Changing an antibody Fv against a Lacticaseibacillus DUF2922 protein

The surface covered by this antibody Fv lay on a DUF2922 domain-containing protein from Lacticaseibacillus. It comprised one face of a helix, part of a neighbouring strand and the loops around them.

Target sequence: MRSLSLTFKTAANKTKTLRLSAYSGDLTPDVAQKFMTALIDADQFYRDGVKQYATPVSARMIDTTSQDIWTADATA

Starting Fv: VH: QVQLQQPGAELVKPGASVKLSCKASGYTSTIYFIHWVKQRPGRGLEWIGRIVTVEGATKYNEKFKSKATLTVDKPSSTAYMQLSSLTSEDSAVYYCAREPAFTPFRLEYWGQGTTVTVSS VL: QAVVTQESALTTSPGETVTLTCRSSTGAVTTSNNANWVQEKPDHLFTGLIGGTSNRVPGVPARFSGSLIGNKAALTITGAQTEDEAIYFCALSYKSTWVFGGGTKLTVL

Structure prediction before any mutation:
């Protein structure tokens, strides 16, 4: 399963991460930055007066794989 | 097939507001931008603004900032544009267009447009 | 305020190669302007062709290609067909905003 993890700094220099599920294909830096810039430039996301998407930090593709070692057979 | 469904026409009075809809279907992704574009005869195309379906982040053309308000309803996959304080200058065809969030900037699919007529 | 300029009209013939251009009043067009090309056919039928300068929209025929030529964005139709008769708009981005050109009417005789 693939997910995209987008990390920002808030205006208070705290870490803010947005995780987006299930994306196929490879992302280029320019495309990832396109989406992150849209959130920053909106200037609409504040918590207790602190801008939440202030500085872009990273975009990370996370691949999770599972291998079943054993599963119960449903043939009852 | 990705489709953007818009109502064909809206007839409205000066000074009123109208809320235009753009219903999306046939998507493989739920994360995209909806752009809104105005077309008047002989005036070409004017970009009004865009909204992304995640977080609802917007960006507006400064010319339309006090005229248009963009929203999205995620459960119905419908984007909206409200036009306020209508005048005859707002009579136009208004299109929505889809740009995927995670591809190079591409205005891929367009709605058929809604014709807004402002008439006293 | 940026102005985007296109040829008002061009004529070509089936099988020929034609190039439409898109100029910015602010200077040379670069990849940061994310040039888009959109086709308008009768009854307000708009179809995206190219975005991000050269990235073809899925399903668009390979005869359509986008590039930068000199200081302009360009749409090249290699082997034009009669169904390519349409109005072609370019759009350039400037700091997350967009400006459309006036459109080029392409006639295929």
């Amino acid at each position: 399963m693939r997910s995209l993890s987008l990390t920002f700094k808030t205006a208070a220099n705290k870490t803010k991460t947005l995780r987006l599920s299930a994306y196929s294909g490879d992302l280029t830096p320019d495309v990832a930055q396109k989406f992150m810039t849209a959130l920053i430039d909106a200037d609409q996301f504040y918590r207790d007066g602190v801008k939440q998407y202030a500085t872009p930090v990273s975009a990370r593709m996370i691949d999770t794989t599972s291998q079943d070692i054993w599963t119960a057979d449903a043939t009852a | 097939q990705v489709q953007l469904q818009q109502p064909g026409a809206e007839l409205v009075k000066p000074g009123a507001s109208v809320k235009l809809s753009c219903k999306a279907s046939g998507y493989t992704s739920t994360i995209y931008f909806i752009h809104w574009v105005k077309q008047r005869p002989g005036r070409g195309l004017e970009w009004i603004g865009r909204i992304v379906t995640v977080e609802g982040a917007t960006k507006y053309n400064e010319k339309f900032k006090s005229k248009a308000t963009l929203t999205v309803d995620k459960p119905s996959s419908t984007a909206y544009m409200q036009l306020s304080s209508l005048t005859s200058e707002d009579s136009a065809v208004y299109y929505c267009a889809r740009e995927p969030a995670f591809t190079p900037f591409r205005l891929e699919y367009w709605g058929q447009g809604t014709t807004v007529t402002v008439s006293s | 305020q940026a102005v985007v300029t296109q040829e008002s009209a061009l004529t070509t013939s089936p099988g020929e190669t034609v190039t439409l251009t898109c100029r910015s009043s602010t200077g040379a067009v670069t990849t940061s302007n994310n040039a888009n090309w959109v086709q308008e056919k009768p009854d307000h039928l708009f179809t995206g062709l190219i975005g991000g300068t050269s990235n073809r929209v899925p399903g668009v025929p390979a005869r359509f290609s986008g590039s930068l030529i000199g200081n302009k964005a360009a749409l090249t139709i290699t082997g034009a067909q009669t169904e390519d008769e349409a109005i072609y708009f370019c759009a350039l981005s400037y700091k997350s905003t967009w400006v459309f050109g006036g459109g080029t009417k392409l006639t295929v005789l």

All structures and binding changes described here were computational predictions, not experimental observations. HC and LC mark the binder's heavy and light chains, each numbered sequentially rather than by an antibody scheme. Every mutant was compared with the parent sequence, meaning the best design up to that point.

1. HC Arg50, in CDR-H2, was changed to Trp. The starting Fv had no reliable placement on the target, so the arginine's contacts were unknown. Predicted binding by the mutant far surpassed that of the parent sequence. The indole lay against target Ala38 on the helix, whose small methyl group probably suited a broad ring better than a flexible, charged side chain. Trp50 was carried forward.

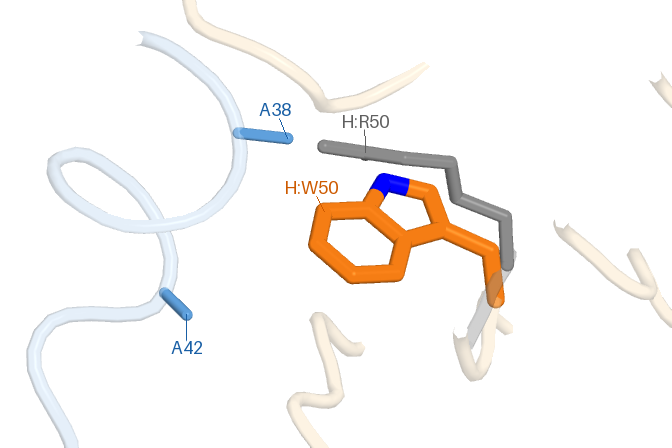
HC Arg50 to Trp beside target Ala38 and Ala42, with the old side chain gray, the new one orange and target residues blue. Only one of the repeated predictions is pictured each time, with dashes for its possible hydrogen bonds; the text counts only contacts that most of the models share.

2. LC Ser96, in CDR-L3, which touched and hydrogen-bonded to target Asp41, was changed to Tyr. In silico, this looked like a major downgrade. The Fv no longer had a well-defined position, perhaps because tyrosine carries its hydroxyl too far from the backbone to stand in for serine.

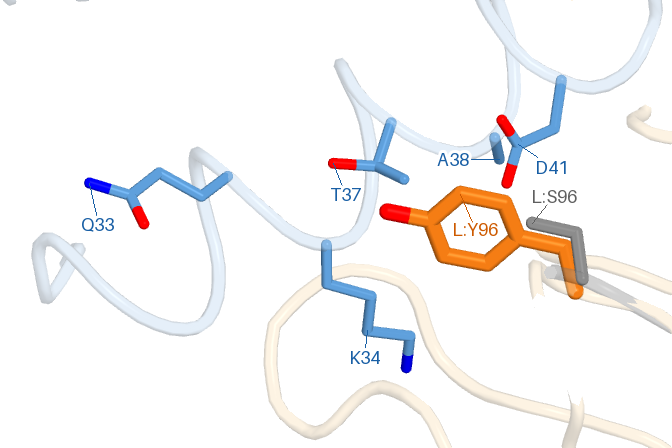
LC Ser96 to Tyr, overlaid on the parent's pose, near target Lys34, Thr37 and Asp41.

3. HC Phe33 to Val altered a CDR-H1 residue that rested on target Ala38. The calculations indicated that this strongly disfavored complex formation. No dependable binding mode emerged, and valine was presumably too short to cover the helix as the ring had.

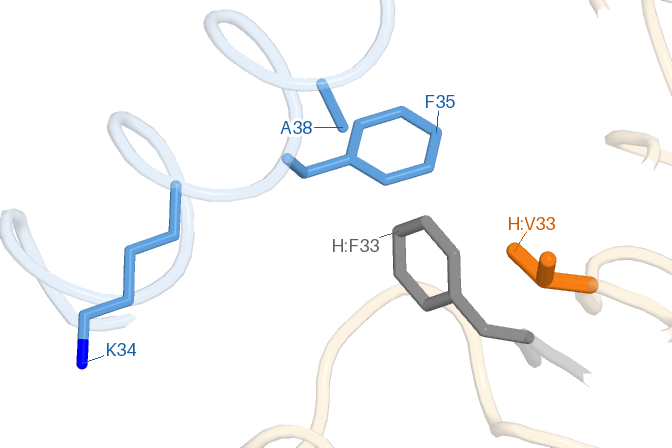
HC Phe33 to Val near target Lys34, Phe35 and Ala38.

4. HC Thr58, in CDR-H2, was changed to Val. Both its backbone and its side chain had hydrogen-bonded to target Gln44. The mutant was predicted to bind far worse. It could not be placed with confidence. Valine has nearly the shape of threonine, which pointed to the missing hydroxyl as the cause.

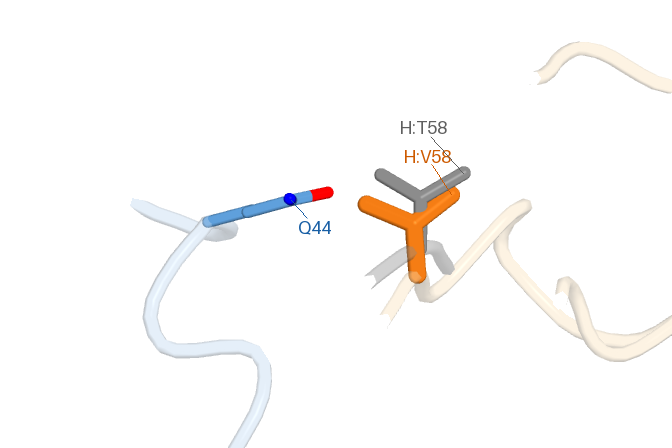
HC Thr58 to Val beside target Gln44.

5. HC Phe33, the ring against target Ala38, was next changed to Gly. Modelled binding trailed far behind that of the parent sequence. As with valine, the complex was poorly defined, suggesting that this position needed a large side chain to reach the helix.

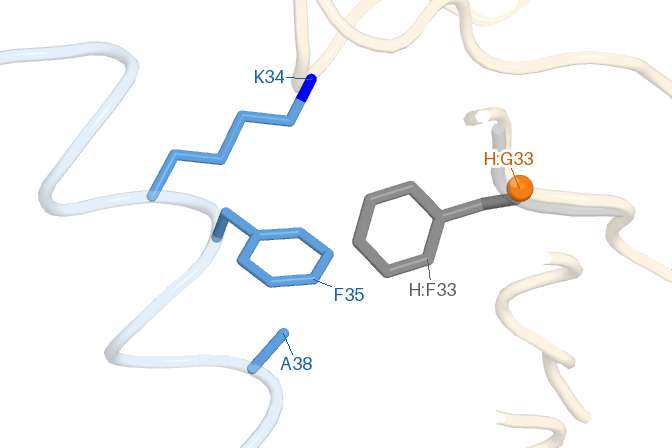
HC Phe33 to Gly, overlaid on the parent's pose, with target Lys34, Phe35 and Ala38.

6. HC Ala57, a CDR-H2 residue touching target Phe45, was changed to Pro. Computationally, this was a severe downgrade. There was no trustworthy pose to inspect, but proline restricts the backbone and may have distorted the stretch that presented HC Thr58 to target Gln44.

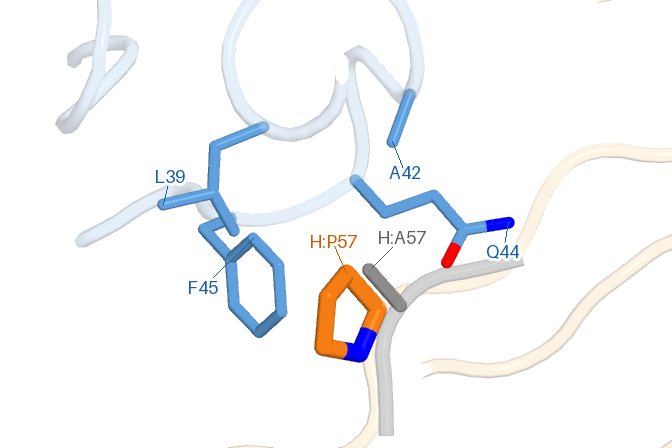
HC Ala57 to Pro near target Leu39, Ala42, Gln44 and Phe45.

7. HC Val52, in CDR-H2 against target Phe35, was changed to Phe. According to the calculations, this favored complex formation. The ring reached both Phe35 and Ala38 of the target, probably covering the nonpolar helix face more fully. Nearby, HC Val54 shifted from target Phe35 to Leu39. Target Lys34 gained contact with HC Phe33 and Pro104, while losing its packing against HC Glu99 and a hydrogen bond to the HC Pro100 backbone. Phe52 joined Trp50 in the parent sequence.

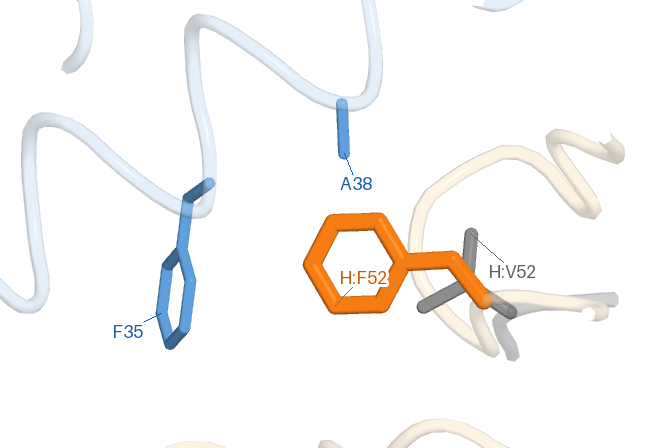
HC Val52 to Phe beside target Phe35 and Ala38.

8. LC Ser96, still hydrogen-bonded to target Asp41, was changed to Ala. In the model, this mutant bound much more weakly. Alanine only grazed the aspartate. Since it added no bulk, loss of the hydrogen bond was the simplest explanation for both this result and the tyrosine one.

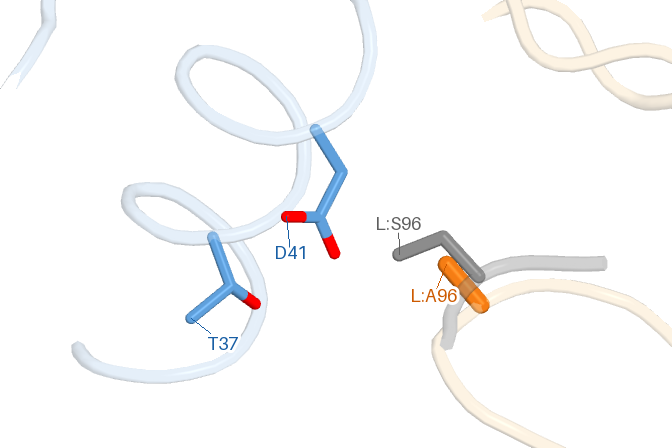
LC Ser96 to Ala near target Thr37 and Asp41.

9. HC Trp50, which lay on target Ala38, was changed to Leu. Predicted binding fell far short of that of the parent sequence. Leucine made no persistent contact with the target, so hydrophobicity without the indole's reach seemed insufficient.

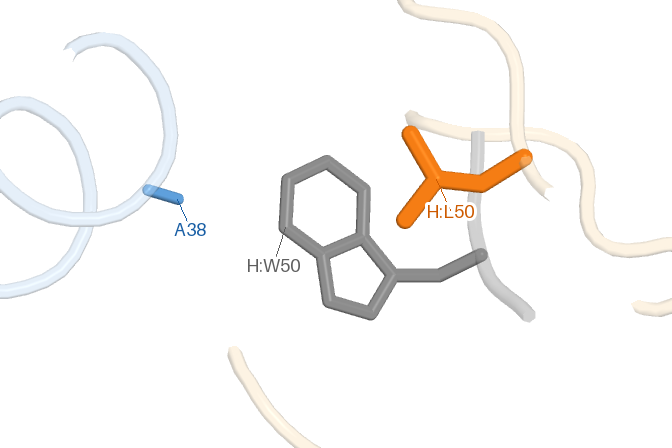
HC Trp50 to Leu beside target Ala38.

10. HC Trp50 to Arg put the starting residue back in place of the ring on target Ala38. Checked in silico, it looked like a large downgrade. The Fv lost its defined placement even with HC Phe52 present, supporting the idea that the indole anchored the complex.

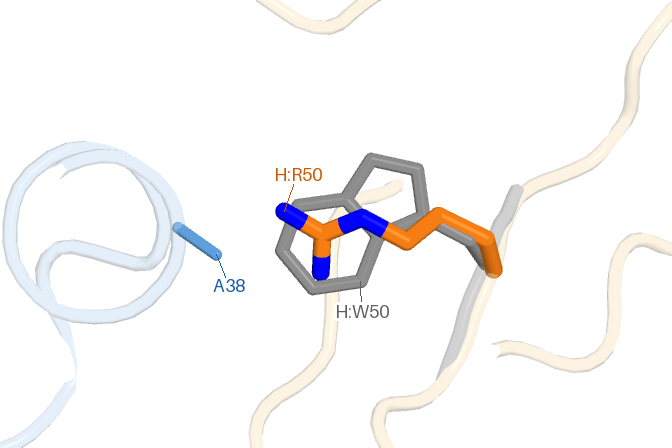
HC Trp50 to Arg, overlaid on the parent's pose, beside target Ala38.

11. HC Phe52, spanning target Phe35 and Ala38, was changed to Leu. The calculations indicated that complex formation was heavily disfavored. Leucine kept only the Phe35 contact. HC Phe33 and Pro104 also came off target Lys34, and HC Val54 off Leu39, although HC Phe102 picked up target Leu4. A branched side chain apparently could not support the surrounding packing as the flat ring did.

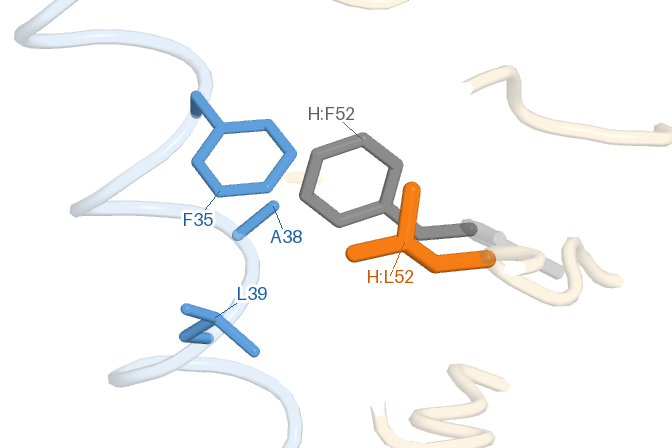
HC Phe52 to Leu near target Phe35, Ala38 and Leu39.

12. HC Glu55, in CDR-H2, sat against target Leu18, Leu39 and Phe45 and was changed to Met. The mutant was predicted to bind better. Methionine retained target Leu18 and Phe45 and exchanged Leu39 for Tyr53. A flexible, uncharged side chain probably suited this hydrophobic patch because it avoided the cost of stripping water from a carboxylate. Met55 was kept, alongside Trp50 and Phe52.

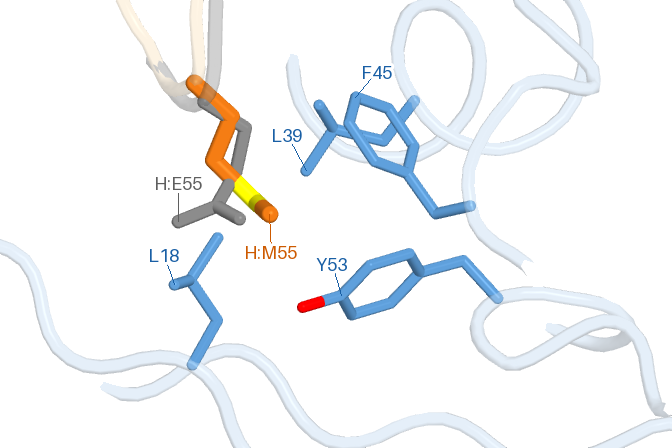
HC Glu55 to Met among target Leu18, Leu39, Phe45 and Tyr53.

13. LC Ser96 to Tyr was tried in the updated parent sequence, where serine still bonded to target Asp41. Computed binding lagged far behind the parent's. This time tyrosine could be located, lying against target Lys34 and Thr37, while HC Pro104 lost contact with Lys34. The new packing evidently did not repay the loss of the Asp41 hydrogen bond.

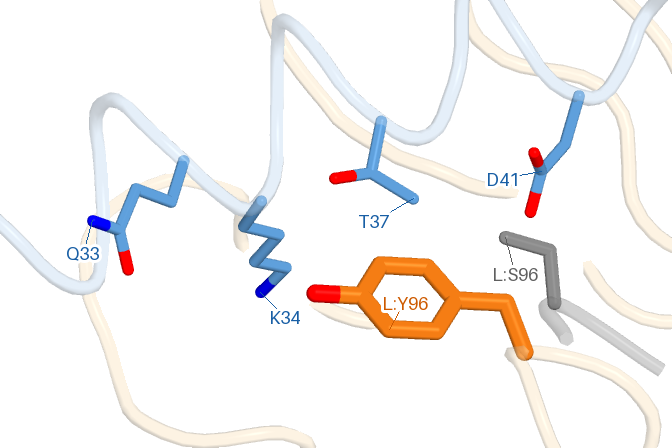
LC Ser96 to Tyr near target Gln33, Lys34, Thr37 and Asp41.

14. HC Thr103, a CDR-H3 residue with no lasting target contact, was changed to Gly. In silico, it looked like a wash. Gly103 and HC Pro100, Ala101 and Pro104 all gained backbone hydrogen bonds to target Lys34, but Pro104 stopped packing against target Val31 and Lys34. The gains and losses may have cancelled, and the parent sequence kept threonine.

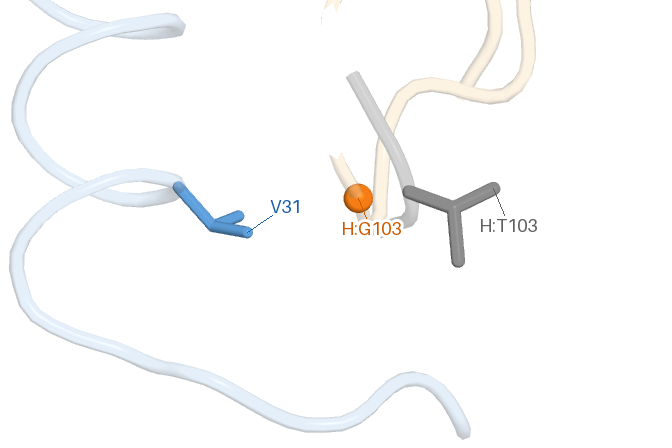
HC Thr103 to Gly near target Val31.

15. HC Ile31, in CDR-H1 against target Phe35, was changed to Asn. The calculations showed complex formation to be much less favorable. Asparagine merely brushed target Leu20, Ser21 and Ala22. Other contacts rearranged, with HC Phe33 trading target Lys34 for Phe35, HC Phe52 leaving Ala38 and HC Val54 leaving Leu20. A polar amide was probably a poor partner for target Phe35, and new contacts from HC Phe102 to target Leu4 and Leu27 did not compensate.

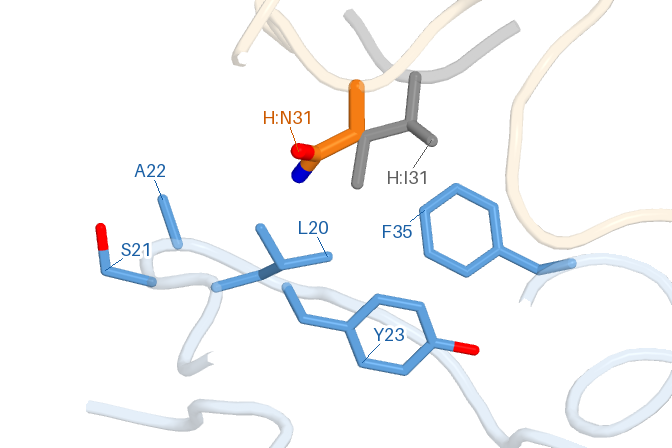
HC Ile31 to Asn near target Leu20, Ser21, Ala22, Tyr23 and Phe35.

16. HC Phe52, lying across target Phe35 and Ala38, was returned to Val. The mutant was predicted to bind worse. Valine scarcely reached Phe35. HC Phe33 and Val54 moved onto that target ring from Lys34 and Leu39 respectively, HC Ile31 left it, and HC Phe102 gained target Leu4. As with leucine, the missing aromatic surface was the likely cause, though the contacts did not explain why leucine, in an earlier parent, had cost more.

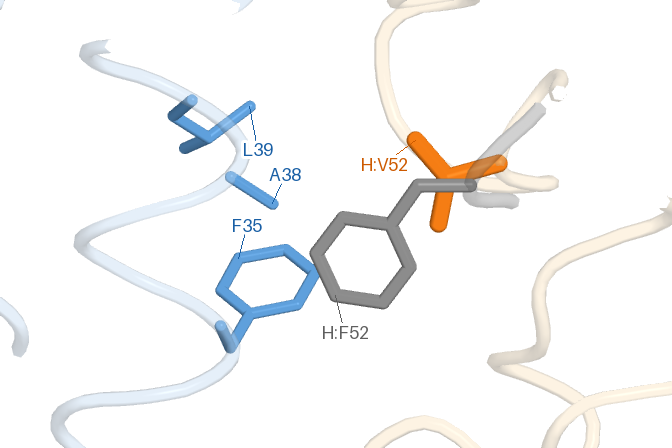
HC Phe52 to Val near target Phe35, Ala38 and Leu39.

The best design carried HC Arg50 to Trp, Val52 to Phe and Glu55 to Met, all in CDR-H2. It was predicted to bind far better than the starting Fv, with a confidently modelled interface.

Final Fv: VH: QVQLQQPGAELVKPGASVKLSCKASGYTSTIYFIHWVKQRPGRGLEWIGWIFTVMGATKYNEKFKSKATLTVDKPSSTAYMQLSSLTSEDSAVYYCAREPAFTPFRLEYWGQGTTVTVSS VL: QAVVTQESALTTSPGETVTLTCRSSTGAVTTSNNANWVQEKPDHLFTGLIGGTSNRVPGVPARFSGSLIGNKAALTITGAQTEDEAIYFCALSYKSTWVFGGGTKLTVL

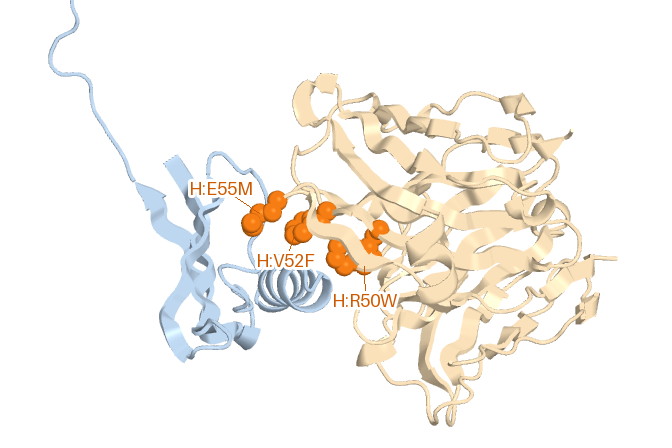
The whole final complex, with the target pale blue, the binder pale orange and the side chains that differ from the start as orange spheres.

The predictions favored aromatic cover for the target helix around Phe35 and Ala38, supplied by HC Phe33, Trp50 and Phe52, with nonpolar HC Ile31 alongside. At HC position 55, facing target Leu18, Phe45 and Tyr53, they preferred methionine to a charged glutamate. They also favored small hydroxyl side chains at two polar sites, LC Ser96 for target Asp41 and HC Thr58 for target Gln44. In CDR-H3, HC Glu99 formed a salt bridge with target Lys34 and HC Phe102 lay against target Tyr23, Gly25, Val31 and Phe35, although neither position was varied.

The predictions argued against replacing the three helix-covering rings with smaller or aliphatic side chains, removing or displacing either hydroxyl, and putting asparagine at HC position 31 or proline at HC position 57. Extra backbone hydrogen bonds to target Lys34 brought no computed benefit when they came with a loss of packing.